# Side-chain swaps in a minibinder against an Alsobacter soli Rap1a domain protein

The target was a Rap1a immunity protein domain-containing protein from Alsobacter soli, possibly a single domain of it.

Target sequence: MTLVASQYPARADQTDGNAQLAVCRLILGESSLRPYDQGFCIGAVHAIRYSRGRLHICIPDGVTNMQAVRVLVNYMESHPARLNLDITDLAMNAFKKAWPCK

Starting binder, 94 residues: MDDEDDRLVEYLRDRYPDEPDDKLDRMREALEAGLGFLVDSVFDDDEERERLKRLDPIELIEYLEKSGTRDDIESMIKGVNAGIDFAEKLDDED

Predicted complex (target, then binder):
């Protein structure tokens, strides 16, 4: 215990599907408002989308940011047993399922 | 890009000084997209959205911080970093 950050909840719990599902749903406008922290979900989704070549995901032209978030949210809601995984893992799996290359 | 890209990369380097430039540049691309999306999420006026999206990314970050979205920006950078790390880790395991 060397830093003031010790009072915050565990980082892993805040970045997994259990923590991030509600946050990602705010992006879709399906619940209350900001100022709730939407940033991590936005950043993770965009990083996975920009890494699509490395991850072997074939996202069609014209897929919007909102559509990608909706695909992720639907995946998390359909796979409650996977919500303990980090949102980056969930995003990769959601996008691979939605947009397979073969 | 050019001067704008360099400033945003330096912004990221200040936060992640040990990361290679190749990673910082990929983070920059994802961060720029995320900033545009955050603008769409927070603001309802199309003219304001378009104006904000034309700003230099550092100017946009400064504007958003004054508008009360500092925690969103910091978290978004962490999310971008996490996603790039995830993709690179899988690539390295080939």
């Amino acid at each position: 215990m060397t830093l003031v950050a010790s009072q915050y909840p565990a980082r892993a719990d805040q970045t997994d599907g259990n923590a991030q599902l509600a946050v990602c749903r705010l992006i879709l406008g399906e619940s209350s408002l900001r100022p709730y922290d939407q940033g991590f979900c936005i950043g993770a989704v965009h990083a996975i989308r920009y890494s699509r070549g490395r991850l072997h995901i074939c996202i069609p032209d014209g897929v919007t940011n909102m559509q990608a978030v909706r695909v992720l949210v639907n995946y998390m809601e359909s796979h409650p047993a996977r919500l303990n995984l980090d949102i980056t893992d969930l995003a990769m799996n959601a996008f691979k399922k939605a947009w397979p290359c073969k | 890009m050019d001067d704008e890209d360099d400033r945003l990369v330096e912004y990221l380097r200040d936060r992640y000084p040990d990361e290679p430039d190749d990673k910082l540049d990929r983070m920059r691309e994802a961060l720029e997209a995320g900033l545009g999306f955050l603008v769409d999420s927070v603001f309802d006026d199309d003219e304001e959205r378009e104006r904000l999206k034309r700003l230099d990314p550092i100017e946009l970050i400064e504007y958003l911080e004054k508008s009360g979205t500092r925690d969103d920006i910091e978290s978004m950078i962490k999310g971008v970093n996490a996603g790039i790390d995830f993709a690179e880790k899988l690539d390295d395991e080939d």

The site was largely helical, running along target residues 35 to 55 and taking in Asn65, Val69, Thr88, Asp89 and Met92. The binder met it with helices 2 and 5. All structures and binding effects described here, however plausible, were computed and not measured. Each step was compared with the working design, the best one up to that point.

## Helix 5 and the target's Phe40 and Met92

The first swap changed binder phenylalanine 86 to glutamate, removing a ring that lay against the target's Thr88, Asp89 and Met92. It was expected to reduce affinity greatly and was rejected. No reliable binding arrangement emerged. A carboxylate probably suited neither the nonpolar methionine nor the negatively charged aspartate.

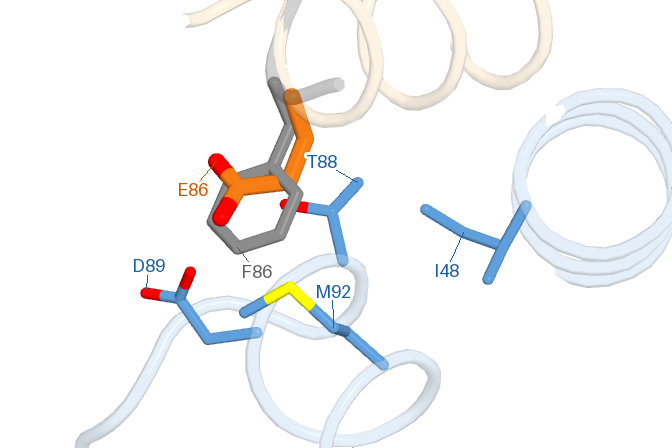
Phenylalanine 86 to glutamate near target Thr88, Asp89 and Met92, with the old side chain gray, the new one orange and target residues blue. In every panel, a dashed line is a polar contact in that particular model; some don't hold up in repeat predictions, and the text doesn't count them.

Binder alanine 82 to valine enlarged a residue resting on the target's Phe40. A reduction in affinity was expected, so alanine stayed. Valine lost that contact and only grazed target Asp86 and Thr88, perhaps because its branched shape fitted less well.

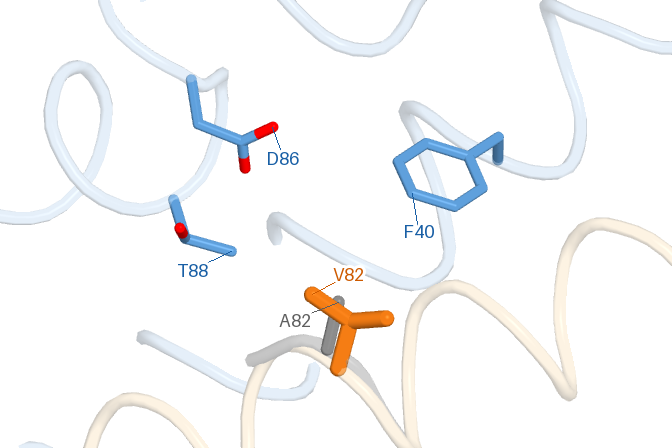
Alanine 82 to valine, with target Phe40, Asp86 and Thr88.

Binder serine 75 to glycine removed a side chain that hydrogen-bonded to target Asp37 and touched Gly39 and Phe40. This swap was expected to enhance affinity and entered the working design. Gly75 made a backbone-to-backbone hydrogen bond with target Phe40. Binder Asp72 gave up its hydrogen bonds to the target backbone but also left the like-charged Asp37, settling against Pro35. Losing the side chain apparently let the helices sit closer.

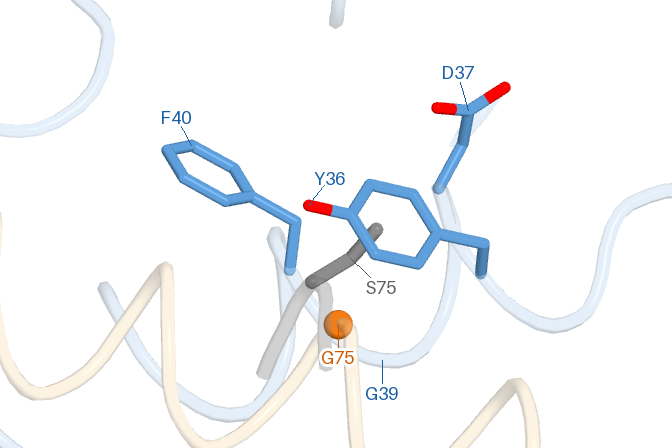
Serine 75 to glycine, with target Asp37, Gly39 and Phe40.

## Helix 2 and the surface around the target's Tyr50

One step combined binder glutamate 29 to phenylalanine, alanine 30 to glutamine and phenylalanine 37 to proline. Glu29 had hydrogen-bonded to target Tyr50, Ala30 had touched the same ring, and Phe37 had covered target Ile27, Ile42, Asn65 and Met66. Together they were expected to reduce affinity, and none was kept. Phe29 and Gln30 still touched Tyr50, but the hydrogen bond was gone, and Pro37 reached only Asn65. Lost nonpolar packing was a plausible cause, although no swap was tested alone.

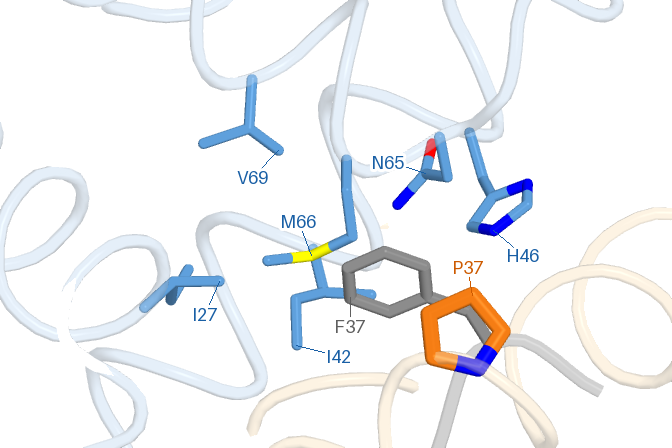
Phenylalanine 37 to proline, with target Ile27, Ile42, Asn65 and Met66.

Binder isoleucine 84 to lysine altered a residue lying against target Ala47 and Tyr50. Affinity was expected to fall, and isoleucine was retained. Lysine reached only Tyr50, and binder Glu29 no longer packed against that ring. A flexible, charged chain was probably a poorer cover for Ala47.

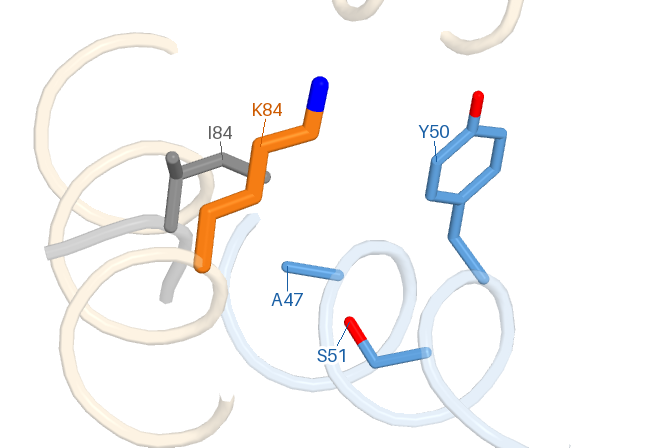
Isoleucine 84 to lysine, with target Ala47 and Tyr50.

## The middle and end of helix 5

Binder Ala87 touched the target's Leu55. Changing alanine 87 to leucine was expected to reduce affinity sharply, and the swap was dropped. Leucine added a contact with target Ser51 and a backbone hydrogen bond to Arg54, but binder Phe37, Ile84 and Leu90 lost touch with target Met66, Ala47 and Met92, respectively. The extra bulk may have levered the binder out of position.

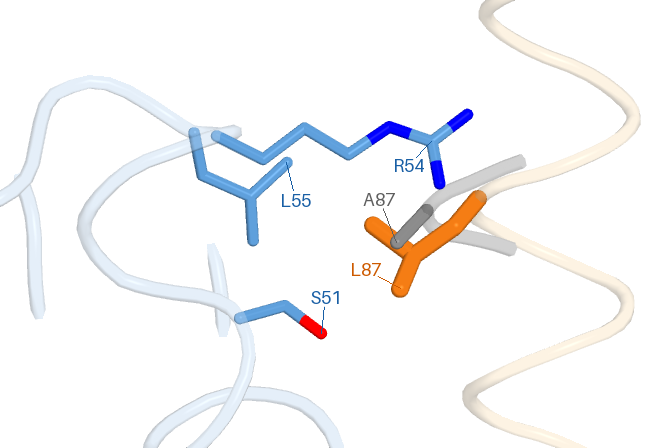
Alanine 87 to leucine, with target Ser51, Arg54 and Leu55.

Binder methionine 76 to leucine, glycine 83 to tryptophan and aspartate 91 to glutamate were made together. Met76 had lain against target Gly39 and Ile42, Gly83 had skirted Ala47, Ile48 and Thr88, and Asp91 had formed a salt bridge with Arg54. The set was discarded, with a large reduction in affinity expected. The binder could not be placed reliably. Tryptophan crowding the space at a glycine was a likely cause, though the three effects could not be separated.

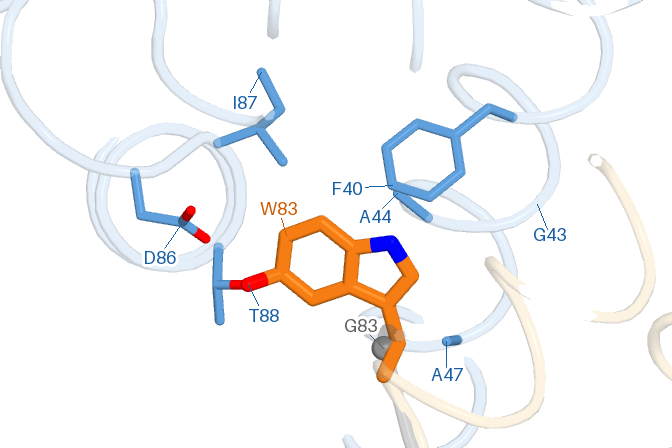
Glycine 83 to tryptophan, with target Ala44, Ala47 and Thr88.

Binder glycine 79 to histidine put a ring where there had been only light contact with target Phe40, Gly43, Ala44 and Ala47. Expected affinity dropped steeply, so glycine remained. The variant had no dependable bound position. The sparse contacts of Gly79 probably reflected its lack of a side chain more than any spare room.

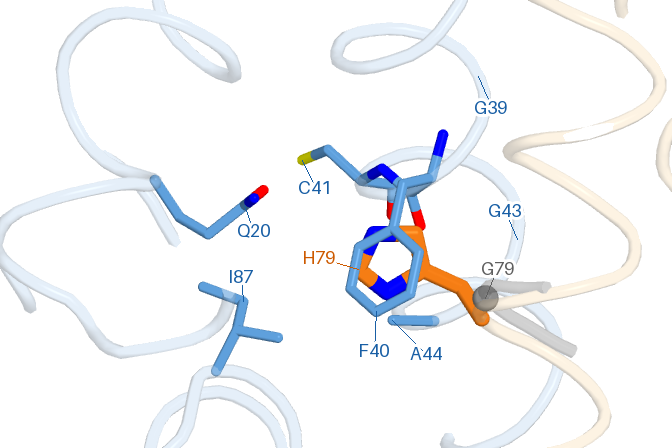
Glycine 79 to histidine, laid onto the working design's pose, with target Phe40, Gly43 and Ala44.

## Helix 5 beside the target's Pro35, and other contact points

The next step made three binder swaps: glutamate 48 to valine, aspartate 72 to methionine and lysine 78 to proline. Glu48, in helix 3, had no lasting target contact, Asp72 touched target Pro35, and Lys78 lay on Tyr36 and Phe40. The combination was expected to enhance affinity, and all three were carried forward. Met72 spread over target Pro35, Gln38 and Ile42, Pro78 touched Phe40, and Val48 stayed clear of the target. Binder Gly79 gained a backbone hydrogen bond with target Ala44, although Glu29 and Met76 lost hydrogen bonds. Broader nonpolar contact may have helped, but no single swap could be credited.

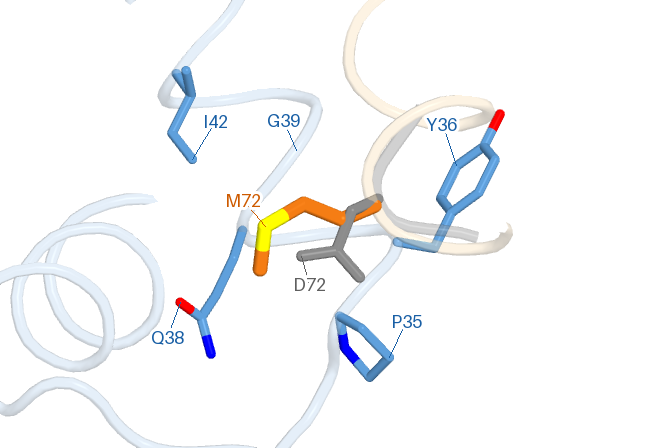
Aspartate 72 to methionine, with target Pro35, Gln38 and Ile42.

Binder glycine 75 to phenylalanine changed the residue whose backbone bonded to target Phe40. It was expected to reduce affinity substantially and was not adopted. The ring touched target Tyr36 and Gly39, but the backbone bond disappeared. As with serine, a side chain here seemed to hold the helices apart.

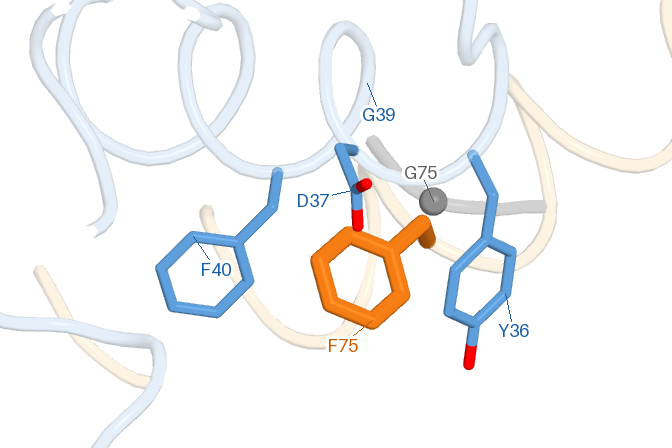
Glycine 75 to phenylalanine, with target Tyr36, Gly39 and Phe40.

Binder phenylalanine 86 to leucine shrank a side chain that now touched target Ile48, Thr88, Asp89 and Met92. Affinity was expected to remain about the same, and the working design kept phenylalanine. Leucine held all of these contacts except Ile48. Taken with the glutamate result, this suggested that nonpolar character mattered more than aromaticity.

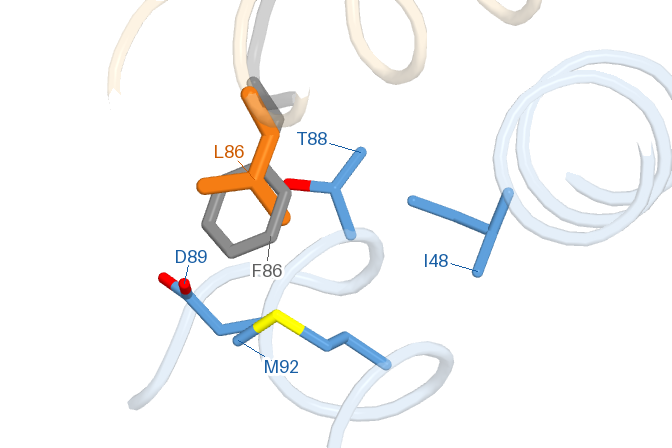
Phenylalanine 86 to leucine, with target Ile48, Thr88, Asp89 and Met92.

Binder methionine 72 to aspartate, glycine 75 to serine and proline 78 to lysine restored three starting residues. Met72 had covered target Pro35, Gln38 and Ile42, while Gly75 and Pro78 had both engaged Phe40. A large loss of affinity was expected, and the reversal was rejected. Asp72 formed a salt bridge with target Arg34 and a hydrogen bond to the Gln38 backbone, but again sat near Asp37. Ser75 bonded to Asp37 in place of the Phe40 backbone, and Lys78 still touched Phe40. These polar contacts apparently could not replace close packing.

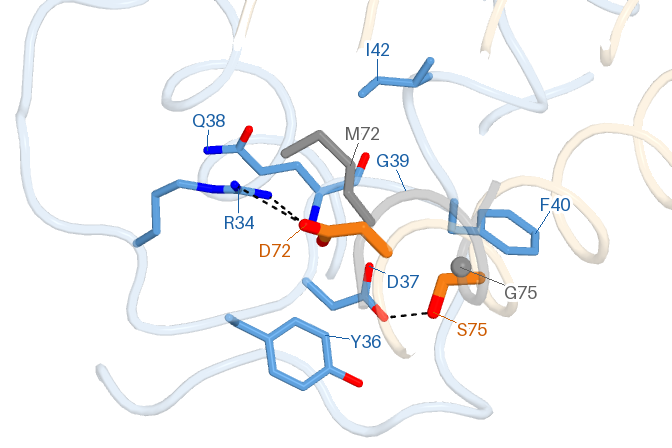
Methionine 72 to aspartate and glycine 75 to serine, with target Arg34, Asp37, Gln38 and Phe40.

## Both helices around the target's Ile42 and His46

Binder phenylalanine 37 to arginine replaced a ring that contacted target Ile27, Ile42, His46, Asn65 and Met66. The swap was expected to reduce affinity markedly and was set aside. Arginine, like proline earlier, reached only Asn65, suggesting that this partly nonpolar patch needed a broad hydrophobic partner.

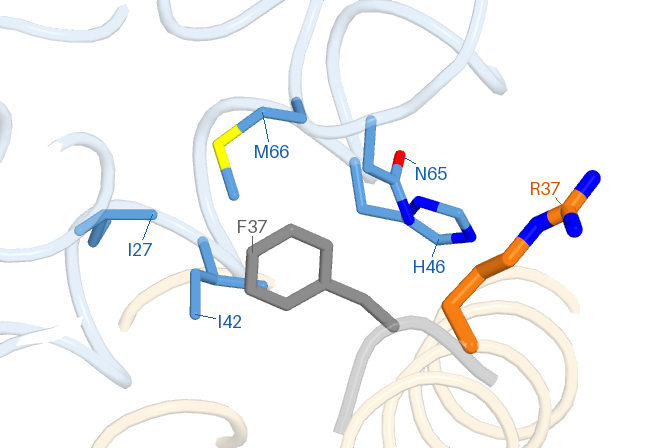
Phenylalanine 37 to arginine, with target Ile27, Ile42, His46, Asn65 and Met66.

Binder alanine 33 to glutamate, phenylalanine 86 to leucine and glutamate 88 to phenylalanine formed one step. Ala33 had rested on target His46, Phe86 had occupied the patch around Met92, and Glu88 had only brushed Arg54. Little change in affinity was expected, and the working design stood. Glu33 grazed target His46 and Tyr50, Leu86 kept Thr88 and Met92, and Phe88 found no stable partner. Binder positions 33 and 88 appeared to be peripheral.

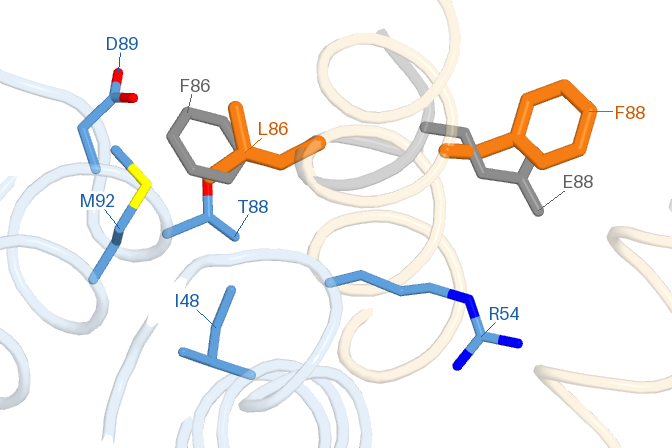
Phenylalanine 86 to leucine and glutamate 88 to phenylalanine, with target Arg54, Thr88 and Met92.

Binder glycine 83 to valine added a side chain where the helix passed lightly over target Ala47, Ile48 and Thr88. With affinity expected to fall considerably, glycine was kept. Valine did contact target Ala44, Ala47 and Ile48, but helix 2 exchanged several contacts, with binder Phe37 losing target Ile27. The contacts alone did not explain so large an effect. Crowding between the helices would fit both this result and the tryptophan variant.

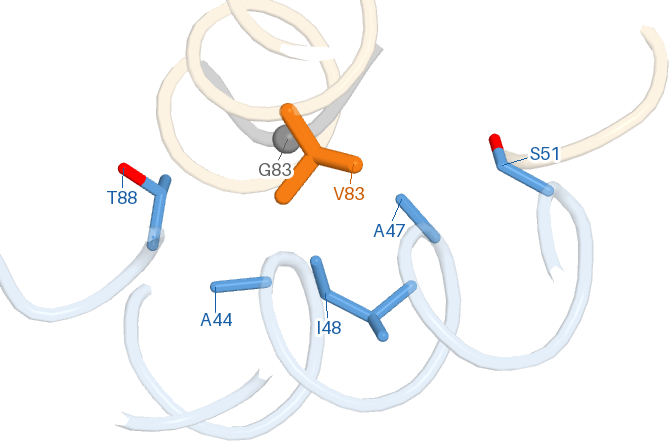
Glycine 83 to valine, with target Ala44, Ala47 and Ile48.

Binder alanine 33 to aspartate placed a charge where a methyl group had touched target His46. This was expected to leave affinity essentially unchanged, so alanine stayed. Aspartate made only glancing contact with target His46 and Asn65, again suggesting an edge position that tolerated an acid.

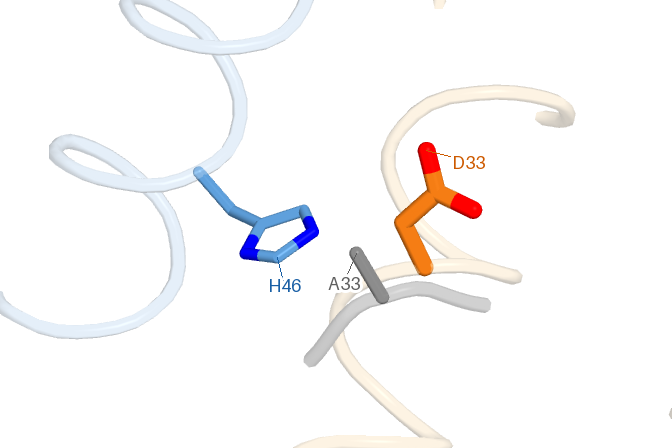
Alanine 33 to aspartate, with target His46.

Binder methionine 76 to phenylalanine altered the residue lying on target Gly39 and Ile42. An enhancement of affinity was expected, and the swap was adopted. The ring kept both contacts and added target Gly43. In helix 2, binder Glu29 and Ala30 gained hydrogen bonds to target Tyr50 and His46, respectively, while some packing was lost. The two target glycines probably left a flat surface well suited to an aromatic ring.

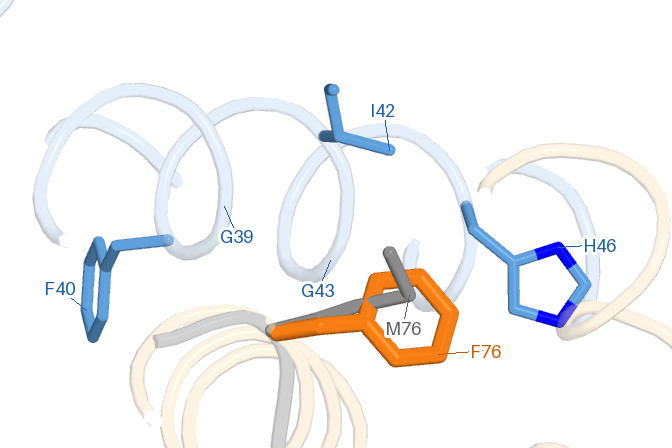
Methionine 76 to phenylalanine, with target Gly39, Ile42 and Gly43.

## The complete interface

The best design overall carried Val48, Met72, Gly75, Phe76 and Pro78 in place of the starting residues. Its interface was predicted with confidence, and its expected affinity was far above that of the starting binder.

Final sequence: MDDEDDRLVEYLRDRYPDEPDDKLDRMREALEAGLGFLVDSVFDDDEVRERLKRLDPIELIEYLEKSGTRDMIEGFIPGVNAGIDFAEKLDDED

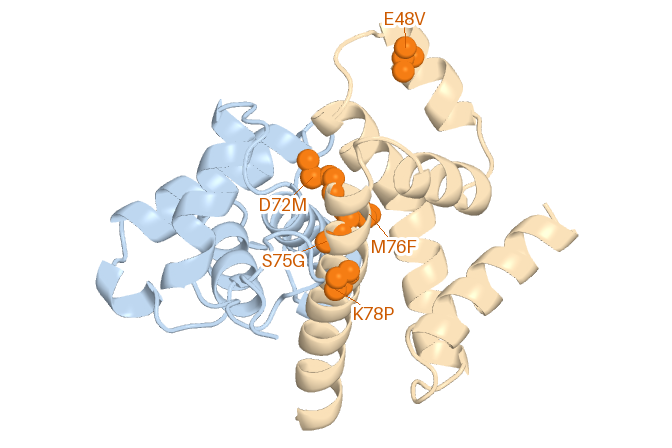
The final complex, with the target pale blue, the binder pale orange and the side chains that differ from the start as orange spheres.

The predictions favored a binder helix lying very close to the target helix that bears Gly39, Phe40, Gly43, Ala44 and Ala47. That fit called for glycine at binder positions 75, 79 and 83, and alanine at 82 and 87. Every enlargement tried at these positions was expected to reduce affinity, even when it added contacts.

Around this small-residue core, the predictions favored hydrophobic side chains on the binder: phenylalanine at 76 over target Gly39, Ile42 and Gly43, phenylalanine at 37 beside Ile42 and His46, isoleucine at 84 on Ala47, and phenylalanine or leucine at 86 against Thr88 and Met92. Binder Met72 and Pro78 were supported only as part of a group. Polar links from binder Glu29 to target Tyr50 and from binder Asp91 to target Arg54 were present but never tested singly, and binder position 33 tolerated acidic residues. The changes the predictions most clearly disfavored were added bulk on the close-fitting face of helix 5 and charged side chains at binder positions 37, 84 and 86.